The target is a Rap1a immunity protein domain-containing protein from Alphaproteobacteria.

Target sequence: MPVSPHLPRALLFGAALIATSALPGHAQPAPPENWPAIKCERYTKAYGEALSKLGRKGLSPDFLDAHQAFLASGCSIKGEVCPRSAEELNLANVMVVMGMNQGMASTFMPFACPKR

Starting nanobody, numbered sequentially rather than by an antibody scheme: QVQLQESGGGLVAAGGSLRLSCAASGNISSLGLVGWYRQAPGKERELVASILSNGFADYADSVKGRFTISRDNAKNTVYLAMASLKPEDTAVYYCAATRRVAGYSSSKPEDLFEYWGQGTQVTVSS

In silico complex, binder last:
């Protein structure tokens, strides 16, 4: 037989086993259905709370616009929100903390600055 | 190099209170973030509370309103005050710390932390 129906299924099953079991390696329970959307919703709420608590002083239009673009993309456009001021860096730190407490990896966060 | 040592664990009745301490043996003034993780038998390690060097603190939903994290930089110590304890809070509690927060990227939240304590057992009896 030129194609084995079991070889592709065995490979997918092996990958699915890594994804479906609560193995210590990636140390997370099975994500809920629609986890990317739920994660973005939680992040969006956290961002609103952080802005309310910290205020907008020192937050540049470029920073705020880039962050809004991240949110509008469903939290999928990453690495384009560059904190430069002390206030922007503090907000980024707060978002990392709040995101981690919601089970988000730091790679979910949009904060990165272009290289020179 | 920073070493972290937890204390204050023990056995407590449900509804009771306990305060954990995380003492640093090095220069804690450079630590940008300190967190408390817990791990129950057969479960994954989870972050329950964390605090930035400027005093901003946040909590997992499961402990919000019951746990309070605080930081005393002069004493190189972070505390976790736990109130209204439930049997579900039974776990080994770990203190973790890192010097840098934003500008660091990793695939797992716990990989952000550079220093880890040995853990202290908390057991909440029903």
């Amino acid at each position: 037989m030129p194609v084995s129906p079991h070889l592709p299924r065995a490979l997918l099953f092996g990958a699915a086993l890594i994804a479906t079991s609560a193995l210590p390696g990636h140390a997370q329970p099975a994500p809920p259905e629609n986890w990317p959307a739920i994660k973005c919703e939680r992040y969006t709420k956290a961002y609103g709370e952080a802005l309310s608590k910290l205020g907008r002083k020192g937050l540049s239009p470029d920073f705020l616009d880039a962050h809004q673009a991240f949110l509008a993309s469903g939290c999928s456009i990453k690495g384009e929100v560059c904190p430069r001021s002390a206030e922007e860096l503090n907000l980024a730190n707060v978002m990392v903390v709040m995101g981690m407490n919601q089970g988000m990896a730091s790679t979910f966060m949009p904060f990165a600055c272009p290289k020179r | 190099q920073v070493q972290l040592q937890e204390s204050g664990g023990g056995l407590v009745a449900a509804g009771g209170s306990l305060r954990l301490s995380c003492a640093a043996s090095g220069n804690i003034s450079s630590l940008g973030l300190v967190g408390w993780y817990r791990q129950a038998p057969g479960k994954e390690r989870e972050l329950v509370a964390s605090i930035l060097s400027n005093g901003f603190a946040d909590y997992a939903d499961s402990v919000k309103g019951r746990f309070t994290i605080s930081r005393d930089n002069a004493k190189n110590t972070v505390y976790l005050a736990m109130a209204s304890l439930k049997p579900e809070d039974t776990a080994v509690y770990y203190c973790a710390a890192t010097r840098r927060v934003a500008g660091y990227s990793s695939s797992k939240p716990e990989d952000l932390f550079e220093y880890w304590g040995q853990g202290t057992q908390v057991t909440v009896s029903s």

Nothing here is measured; all structures and outcomes are computed predictions.

## Trial 1: Positions 104 and 107

The Tyr104Lys + Ser107Thr variant, altered in CDR3, is predicted to bind the target better than the starting design. Tyr104 has no steady contact, whereas lysine brushes target Ser106; position 107 grazes target Ala105 and Thr107 either way. The pose shifts, and the binder's Ser106 gains a backbone-to-backbone hydrogen bond with the target's Ser106. Better seating of the loop may explain the gain, though neither substitution can be credited alone. Both enter the working design.

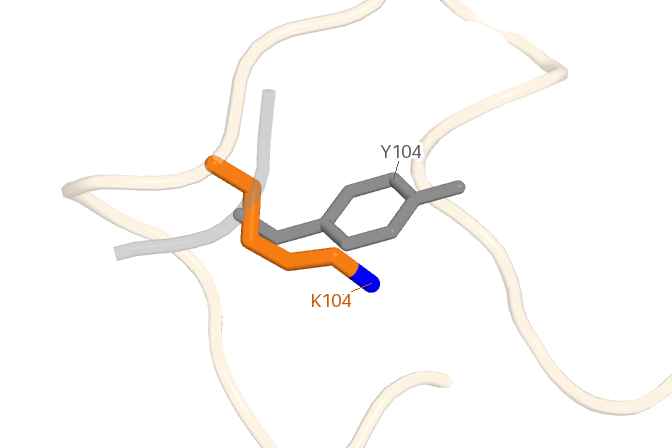
Tyr104Lys, with no target residue near enough to draw; close-ups show old side chains in gray, new ones in orange and target residues in blue. Each close-up shows one of several predicted models, with close polar atoms joined by dashes; a bond that most other predictions lack is treated as absent in the text.

## Trial 2: Positions 101 and 105

The expected effect of Val101Ile + Ser105Val on affinity is strongly detrimental. Both CDR3 positions keep their contacts, 101 against target Asn93 and Val96, and 105 lightly against target Ser106 and Thr107. However, binder Ala102 leaves target Ala92, and the hydrogen bonds between the two Ser106 residues disappear. CDR3 may be seated less well, at a cost that new CDR2 contacts do not repay. The pair is dropped.

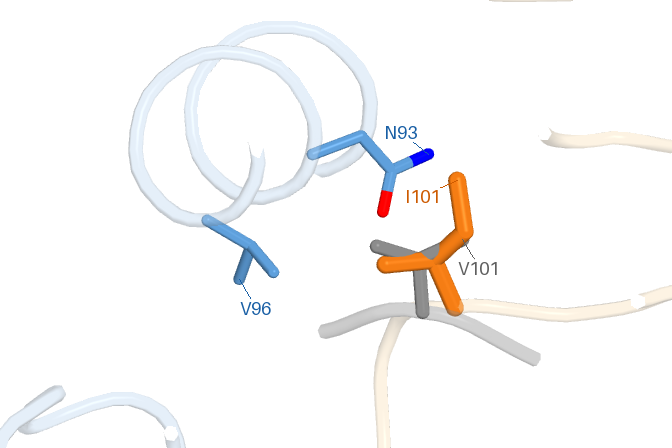
Val101Ile beside target Asn93 and Val96.

## Trial 3: Position 102

In the model, Ala102Leu makes the binder stickier toward the target. Alanine at this CDR3 site rests on target Ala92 and Asn93, with a backbone hydrogen bond to the latter. Leucine keeps the packing without the bond, and its larger nonpolar side chain plausibly covers this part of the helix better. Binder Pro109 moves from target Met100 to Gly103, and binder Leu112 also eases off Met100. Leu102 joins the working design.

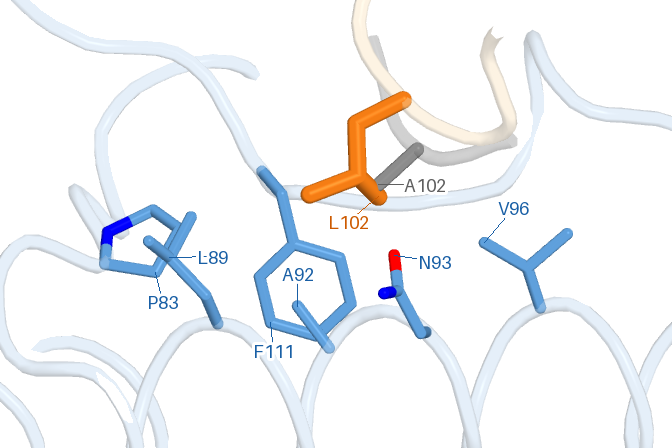
Ala102Leu near target Ala92, Asn93 and Phe111, with the old binder laid onto the new pose.

## Trial 4: Positions 52, 54, 56 and 105

The Leu52Lys + Asn54Pro + Phe56Leu + Ser105Ile variant is predicted to be a far worse binder than the working design. It yields no reliable pose, so only the old contacts offer clues. In CDR2, Leu52 and Phe56 together cover target Asn93, Val94, Val97 and Met98, while Asn54 hydrogen-bonds to target Asn90; CDR3's Ser105 makes only glancing contact. Putting a charge on a largely nonpolar patch and removing a bonding side chain could both hurt, but the effects cannot be separated. None is kept.

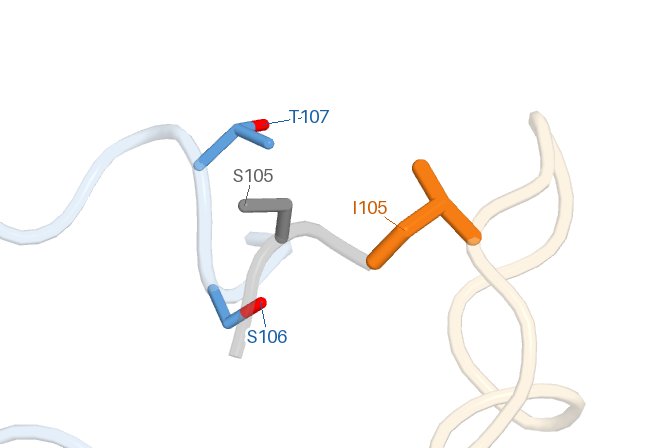
Ser105Ile near target Ser106 and Thr107, with the variant laid onto the earlier design's pose.

## Trial 5: Positions 50 and 114

Ser50Val + Glu114Leu has a detrimental effect on computed affinity. In CDR2, Ser50 only skims target Val97 and Met100, whereas valine settles against Val97. CDR3 position 114 has no steady contact in either form. Despite added CDR3 packing, binder Leu33 loses target Val97 and binder Phe56 loses target Met98. Valine may be displacing its neighbors, although an indirect effect of removing the glutamate is also possible. The working design stands.

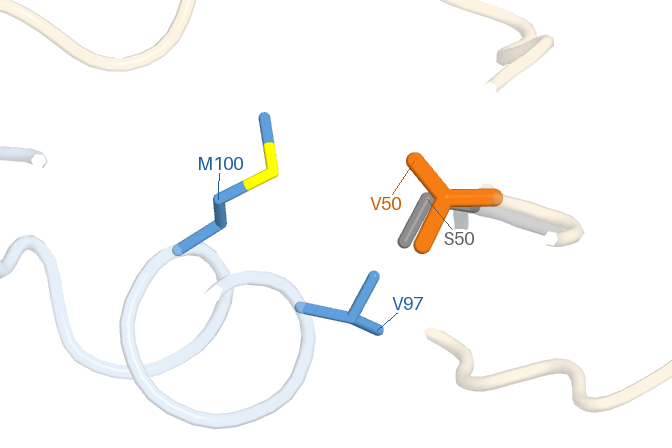
Ser50Val beside target Val97 and Met100.

## Trial 6: Position 50

As modelled, Ser50Pro leaves the binder about as sticky toward the target as before. Like valine, proline turns serine's light touch into packing against target Val97, while binder Leu33 loses its own contact there. This looks like an even trade of one nonpolar contact for another, and the variant is not adopted.

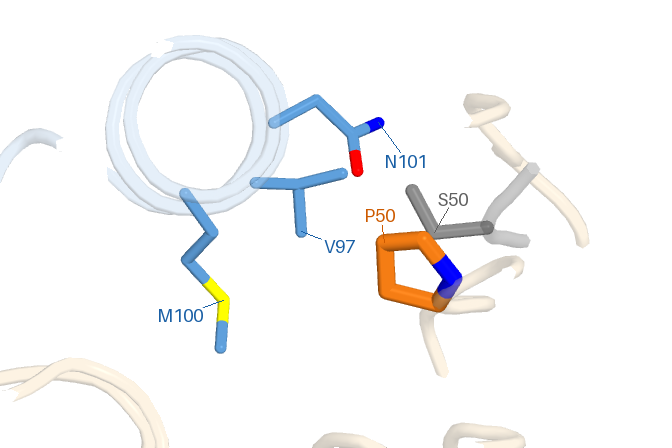
Ser50Pro beside target Val97, Met100 and Asn101.

## Trial 7: Position 101

The Val101Gly variant is expected to bind far worse than the working design. Valine lies against Asn93 and Val96 on the target helix; with glycine, the binder cannot be placed with confidence. Glycine removes that nonpolar packing and makes the CDR3 backbone more flexible, and either could account for the loss. Val101 stays.

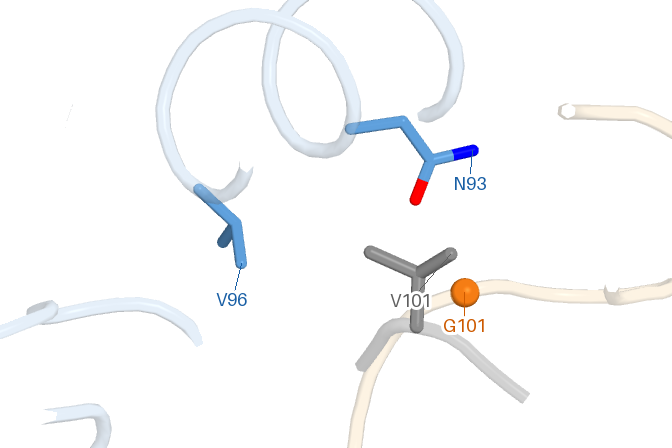
Val101Gly beside target Asn93 and Val96.

## Trial 8: Position 102

The predicted effect of Leu102Met on affinity is unfavorable. Methionine keeps target Ala92 and reaches Phe111, but gives up leucine's contact with Asn93. Binder Pro109 also slips from target Gly103 back to Met100. A flexible, unbranched side chain seems to fit this surface less well, even though it is hydrophobic. Leucine is retained.

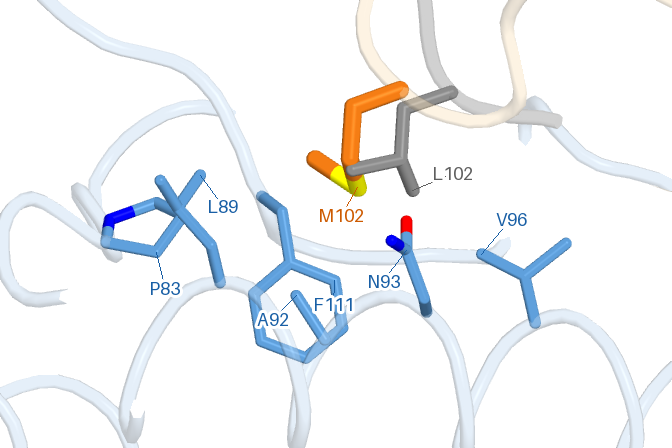
Leu102Met among target residues including Ala92, Asn93 and Phe111.

## Trial 9: Position 102

In the prediction, Leu102Val makes the binder less sticky toward the target. Valine still meets target Ala92 and Asn93, and restores the backbone hydrogen bond that alanine makes. Elsewhere, binder Leu33 loses target Met100, and binder Pro109 exchanges target Gly103 and Ala105 for Met100. Leucine's reach and shape appear to matter more than that bond, and it remains in place.

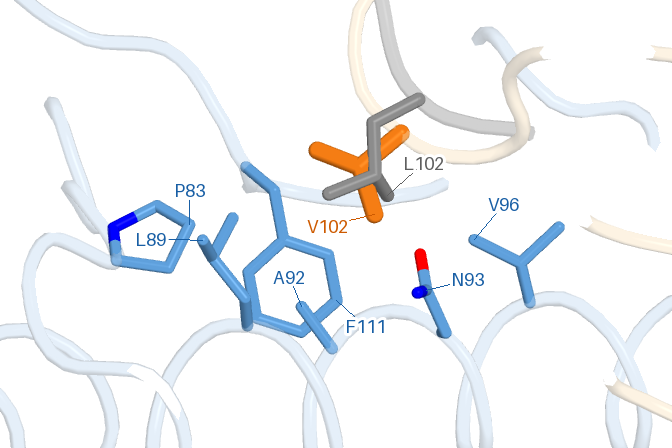
Leu102Val among target residues including Leu89, Ala92 and Asn93.

## Trial 10: Positions 59, 104, 107 and 112

The Tyr59Trp + Lys104Arg + Thr107Val + Leu112Ile variant is predicted to bind about as well as the working design. Positions 59 in CDR2 and 104 in CDR3 keep their backbone hydrogen bonds, to target Asn101 and Ser106 respectively. Position 107 still grazes target Ala105 and Thr107, as 112 does target Val96 and Met100. Backbone bonds and light contacts probably tolerate such similarly shaped replacements. The set is not carried forward.

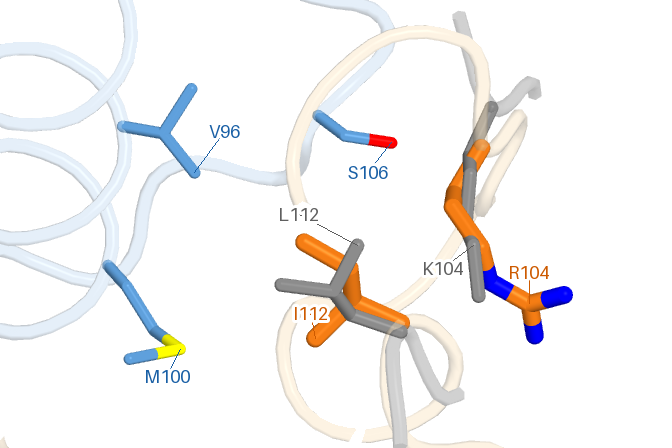
Leu112Ile and Lys104Arg with target Val96, Met100 and Ser106.

## Trial 11: Position 102

Leu102Asp is severely detrimental to modelled affinity. Leucine sits against target Ala92 and Asn93, while the aspartate variant has no dependable pose. A short, charged side chain would have to shed water to occupy this largely nonpolar site, which likely explains why it fares worse than methionine or valine. The working design keeps Leu102.

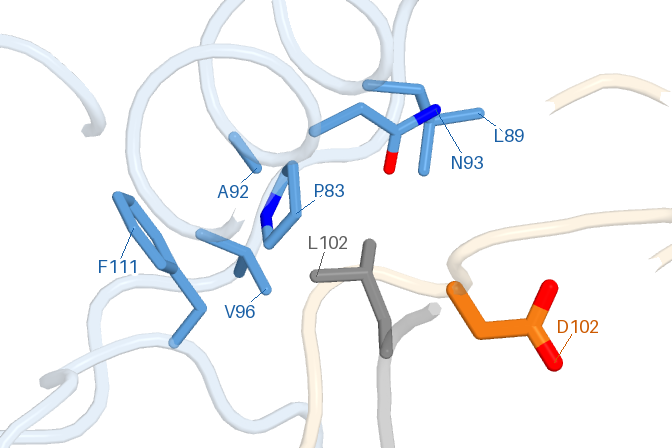
Leu102Asp among target residues including Ala92, Asn93 and Val96.

## Trial 12: Positions 32, 50, 105 and 109

In the model, Gly32Leu + Ser50Pro + Ser105Arg + Pro109Asn renders the binder stickier toward the target. In CDR1, Leu32 reaches target Asn93 where glycine has no steady contact, and Pro50 again firms up the contact with target Val97. Arg105 replaces serine's light touch with hydrogen bonds to the backbone of target Ser106, Thr107 and Met109. Asn109 trades proline's packing on target Gly103 and Ala105 for packing on Met100 and hydrogen bonds to the backbone of target Met104 and Ser106.

Polar side chains suit such accessible backbone groups, and the gains apparently outweigh losses that include binder Val101's contact with target Asn93. No substitution can be singled out, though Ser50Pro alone is about neutral. All four enter the working design.

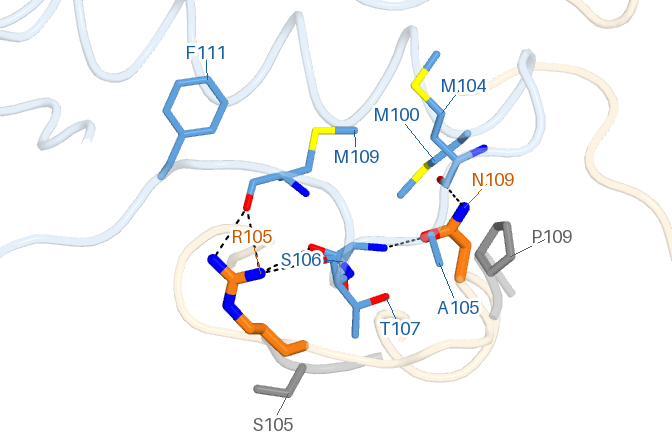
Pro109Asn and Ser105Arg with target residues including Met100, Met104, Ser106, Thr107 and Met109.

## Trial 13: Position 52

The Leu52Asn variant is computed to be a far worse binder than the working design. Leucine in CDR2 spans target Asn93, Val94 and Val97. Asparagine touches and hydrogen-bonds to Asn93 but abandons both valines, and binder Leu32, Leu33 and Leu102 also lose helix contacts. The new bond appears to be poor compensation for uncovering nonpolar surface. Leu52 stays.

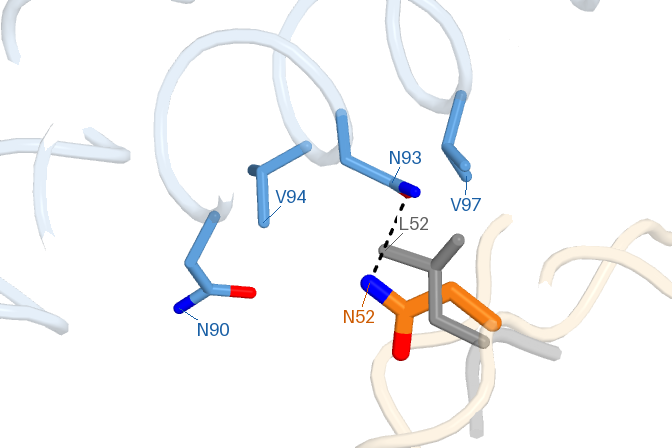
Leu52Asn beside target Asn90, Asn93, Val94 and Val97.

## Trial 14: Position 106

Little effect on affinity is expected from Ser106Leu. This CDR3 residue bonds to target Ser106 through its backbone, and leucine does so just as serine does, which probably explains the tolerance. Binder Arg105 loses its bond to target Ser106, while binder Val101 regains target Asn93. The working design keeps serine.

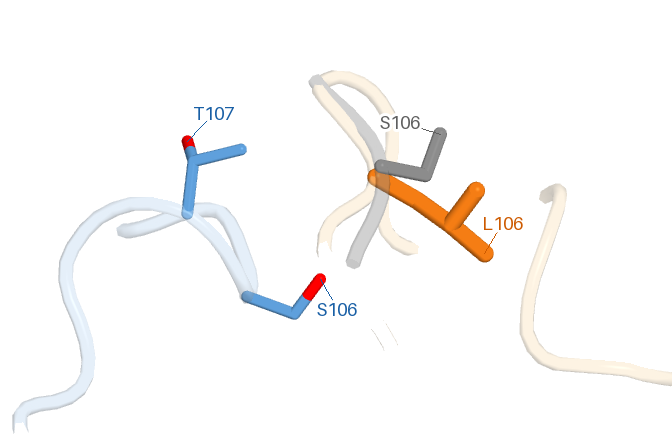
Ser106Leu near target Ser106 and Thr107, with the old binder laid onto the new pose.

## Trial 15: Position 101

Val101Leu is predicted to make the binder neither noticeably more nor less sticky. Leucine rests on target Val96 as valine does, although neighboring Leu102 loses target Phe111. Taken with the glycine result, this suggests that the site needs a nonpolar side chain but gains nothing from extra bulk. Valine is retained.

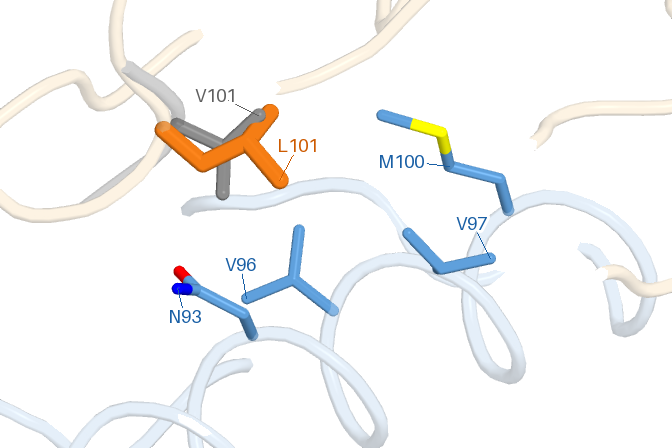
Val101Leu beside target Asn93, Val96, Val97 and Met100.

## Trial 16: Positions 58 and 105

The Asp58Thr + Arg105Gln variant is modelled as roughly as good a binder as the working design. In CDR2, threonine preserves aspartate's hydrogen bond to target Asn101 and adds packing against Met98. In CDR3, glutamine leans on target Thr107 but lacks arginine's bonds to the target backbone, and binder Lys104 loses its bond to target Ser106. Either gains offset losses or arginine's bonds matter less than they seem to. Neither substitution is adopted.

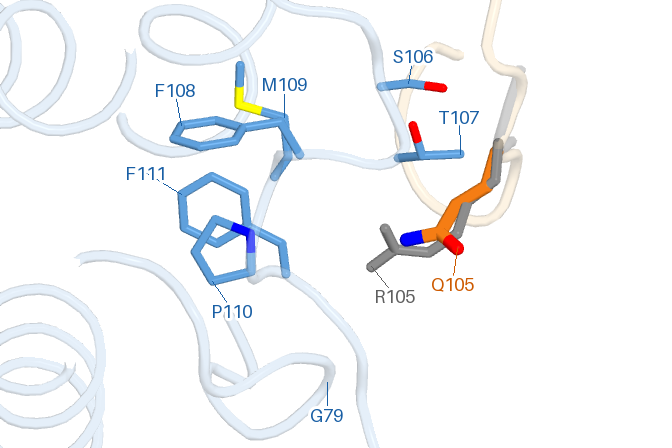
Arg105Gln with target residues including Ser106, Thr107 and Met109.

## Trial 17: Position 52

The predicted effect of Leu52Tyr on affinity is strongly detrimental. Tyrosine keeps target Val94 and Val97 but loses Asn93, and the pose shifts. Binder Phe56 picks up target Lys53 and Leu54, while binder Leu33 loses target Val97 and Met100, and framework Leu47 also leaves Met100. The ring seems too bulky to fit without disturbing the surrounding interface. Leu52 is kept.

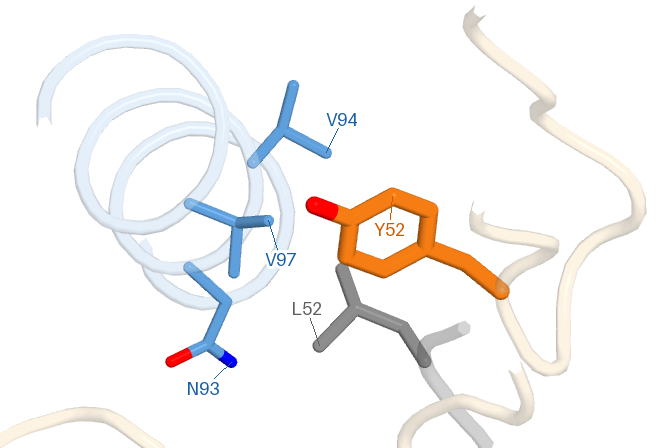
Leu52Tyr beside target Asn93, Val94 and Val97.

## The resulting design and what the target favors

The best design is the one from trial 12, predicted to bind far better than the start. It carries Gly32Leu + Ser50Pro + Ala102Leu + Tyr104Lys + Ser105Arg + Ser107Thr + Pro109Asn.

Final sequence: QVQLQESGGGLVAAGGSLRLSCAASGNISSLLLVGWYRQAPGKERELVAPILSNGFADYADSVKGRFTISRDNAKNTVYLAMASLKPEDTAVYYCAATRRVLGKRSTKNEDLFEYWGQGTQVTVSS

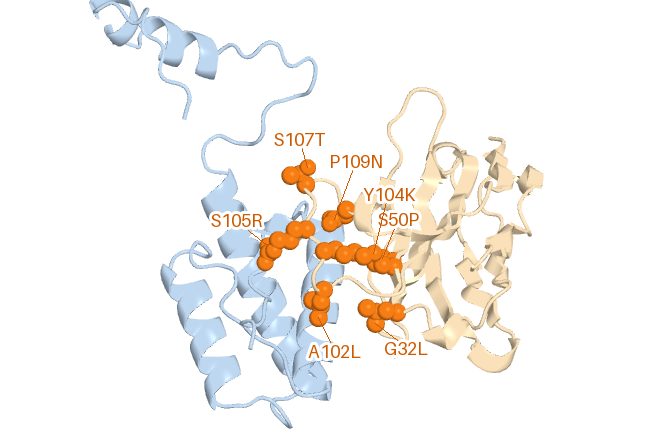
The whole final complex, with the target in pale blue, the binder in pale orange and side chains that differ from the start as orange spheres.

The predictions favor well-fitted nonpolar side chains along the target helix from Ala92 to Met100. Single substitutions give the clearest evidence: leucine at binder position 52 over target Val94 and Val97, valine or leucine at 101 against target Val96, and leucine at 102 by target Ala92, Asn93 and Phe111. Binder Leu32, Leu33, Leu47, Pro50, Phe56 and Phe113 complete this surface.

Around that core, the favored design uses hydrogen bonds. Binder Asn54 and Asp58 engage target Asn90 and Asn101, while binder Arg105 and Asn109 reach the target backbone between Met104 and Met109. These side chains are varied only in combinations, so their individual worth is uncertain. Binder positions 104 and 106 bond through the backbone and appear more permissive.

The predictions argue against asparagine or tyrosine at binder position 52, glycine at 101, and aspartate at 102, where methionine and valine also fall short of leucine. At 52 and 102 alike, they favor a good hydrophobic fit over an extra hydrogen bond to target Asn93.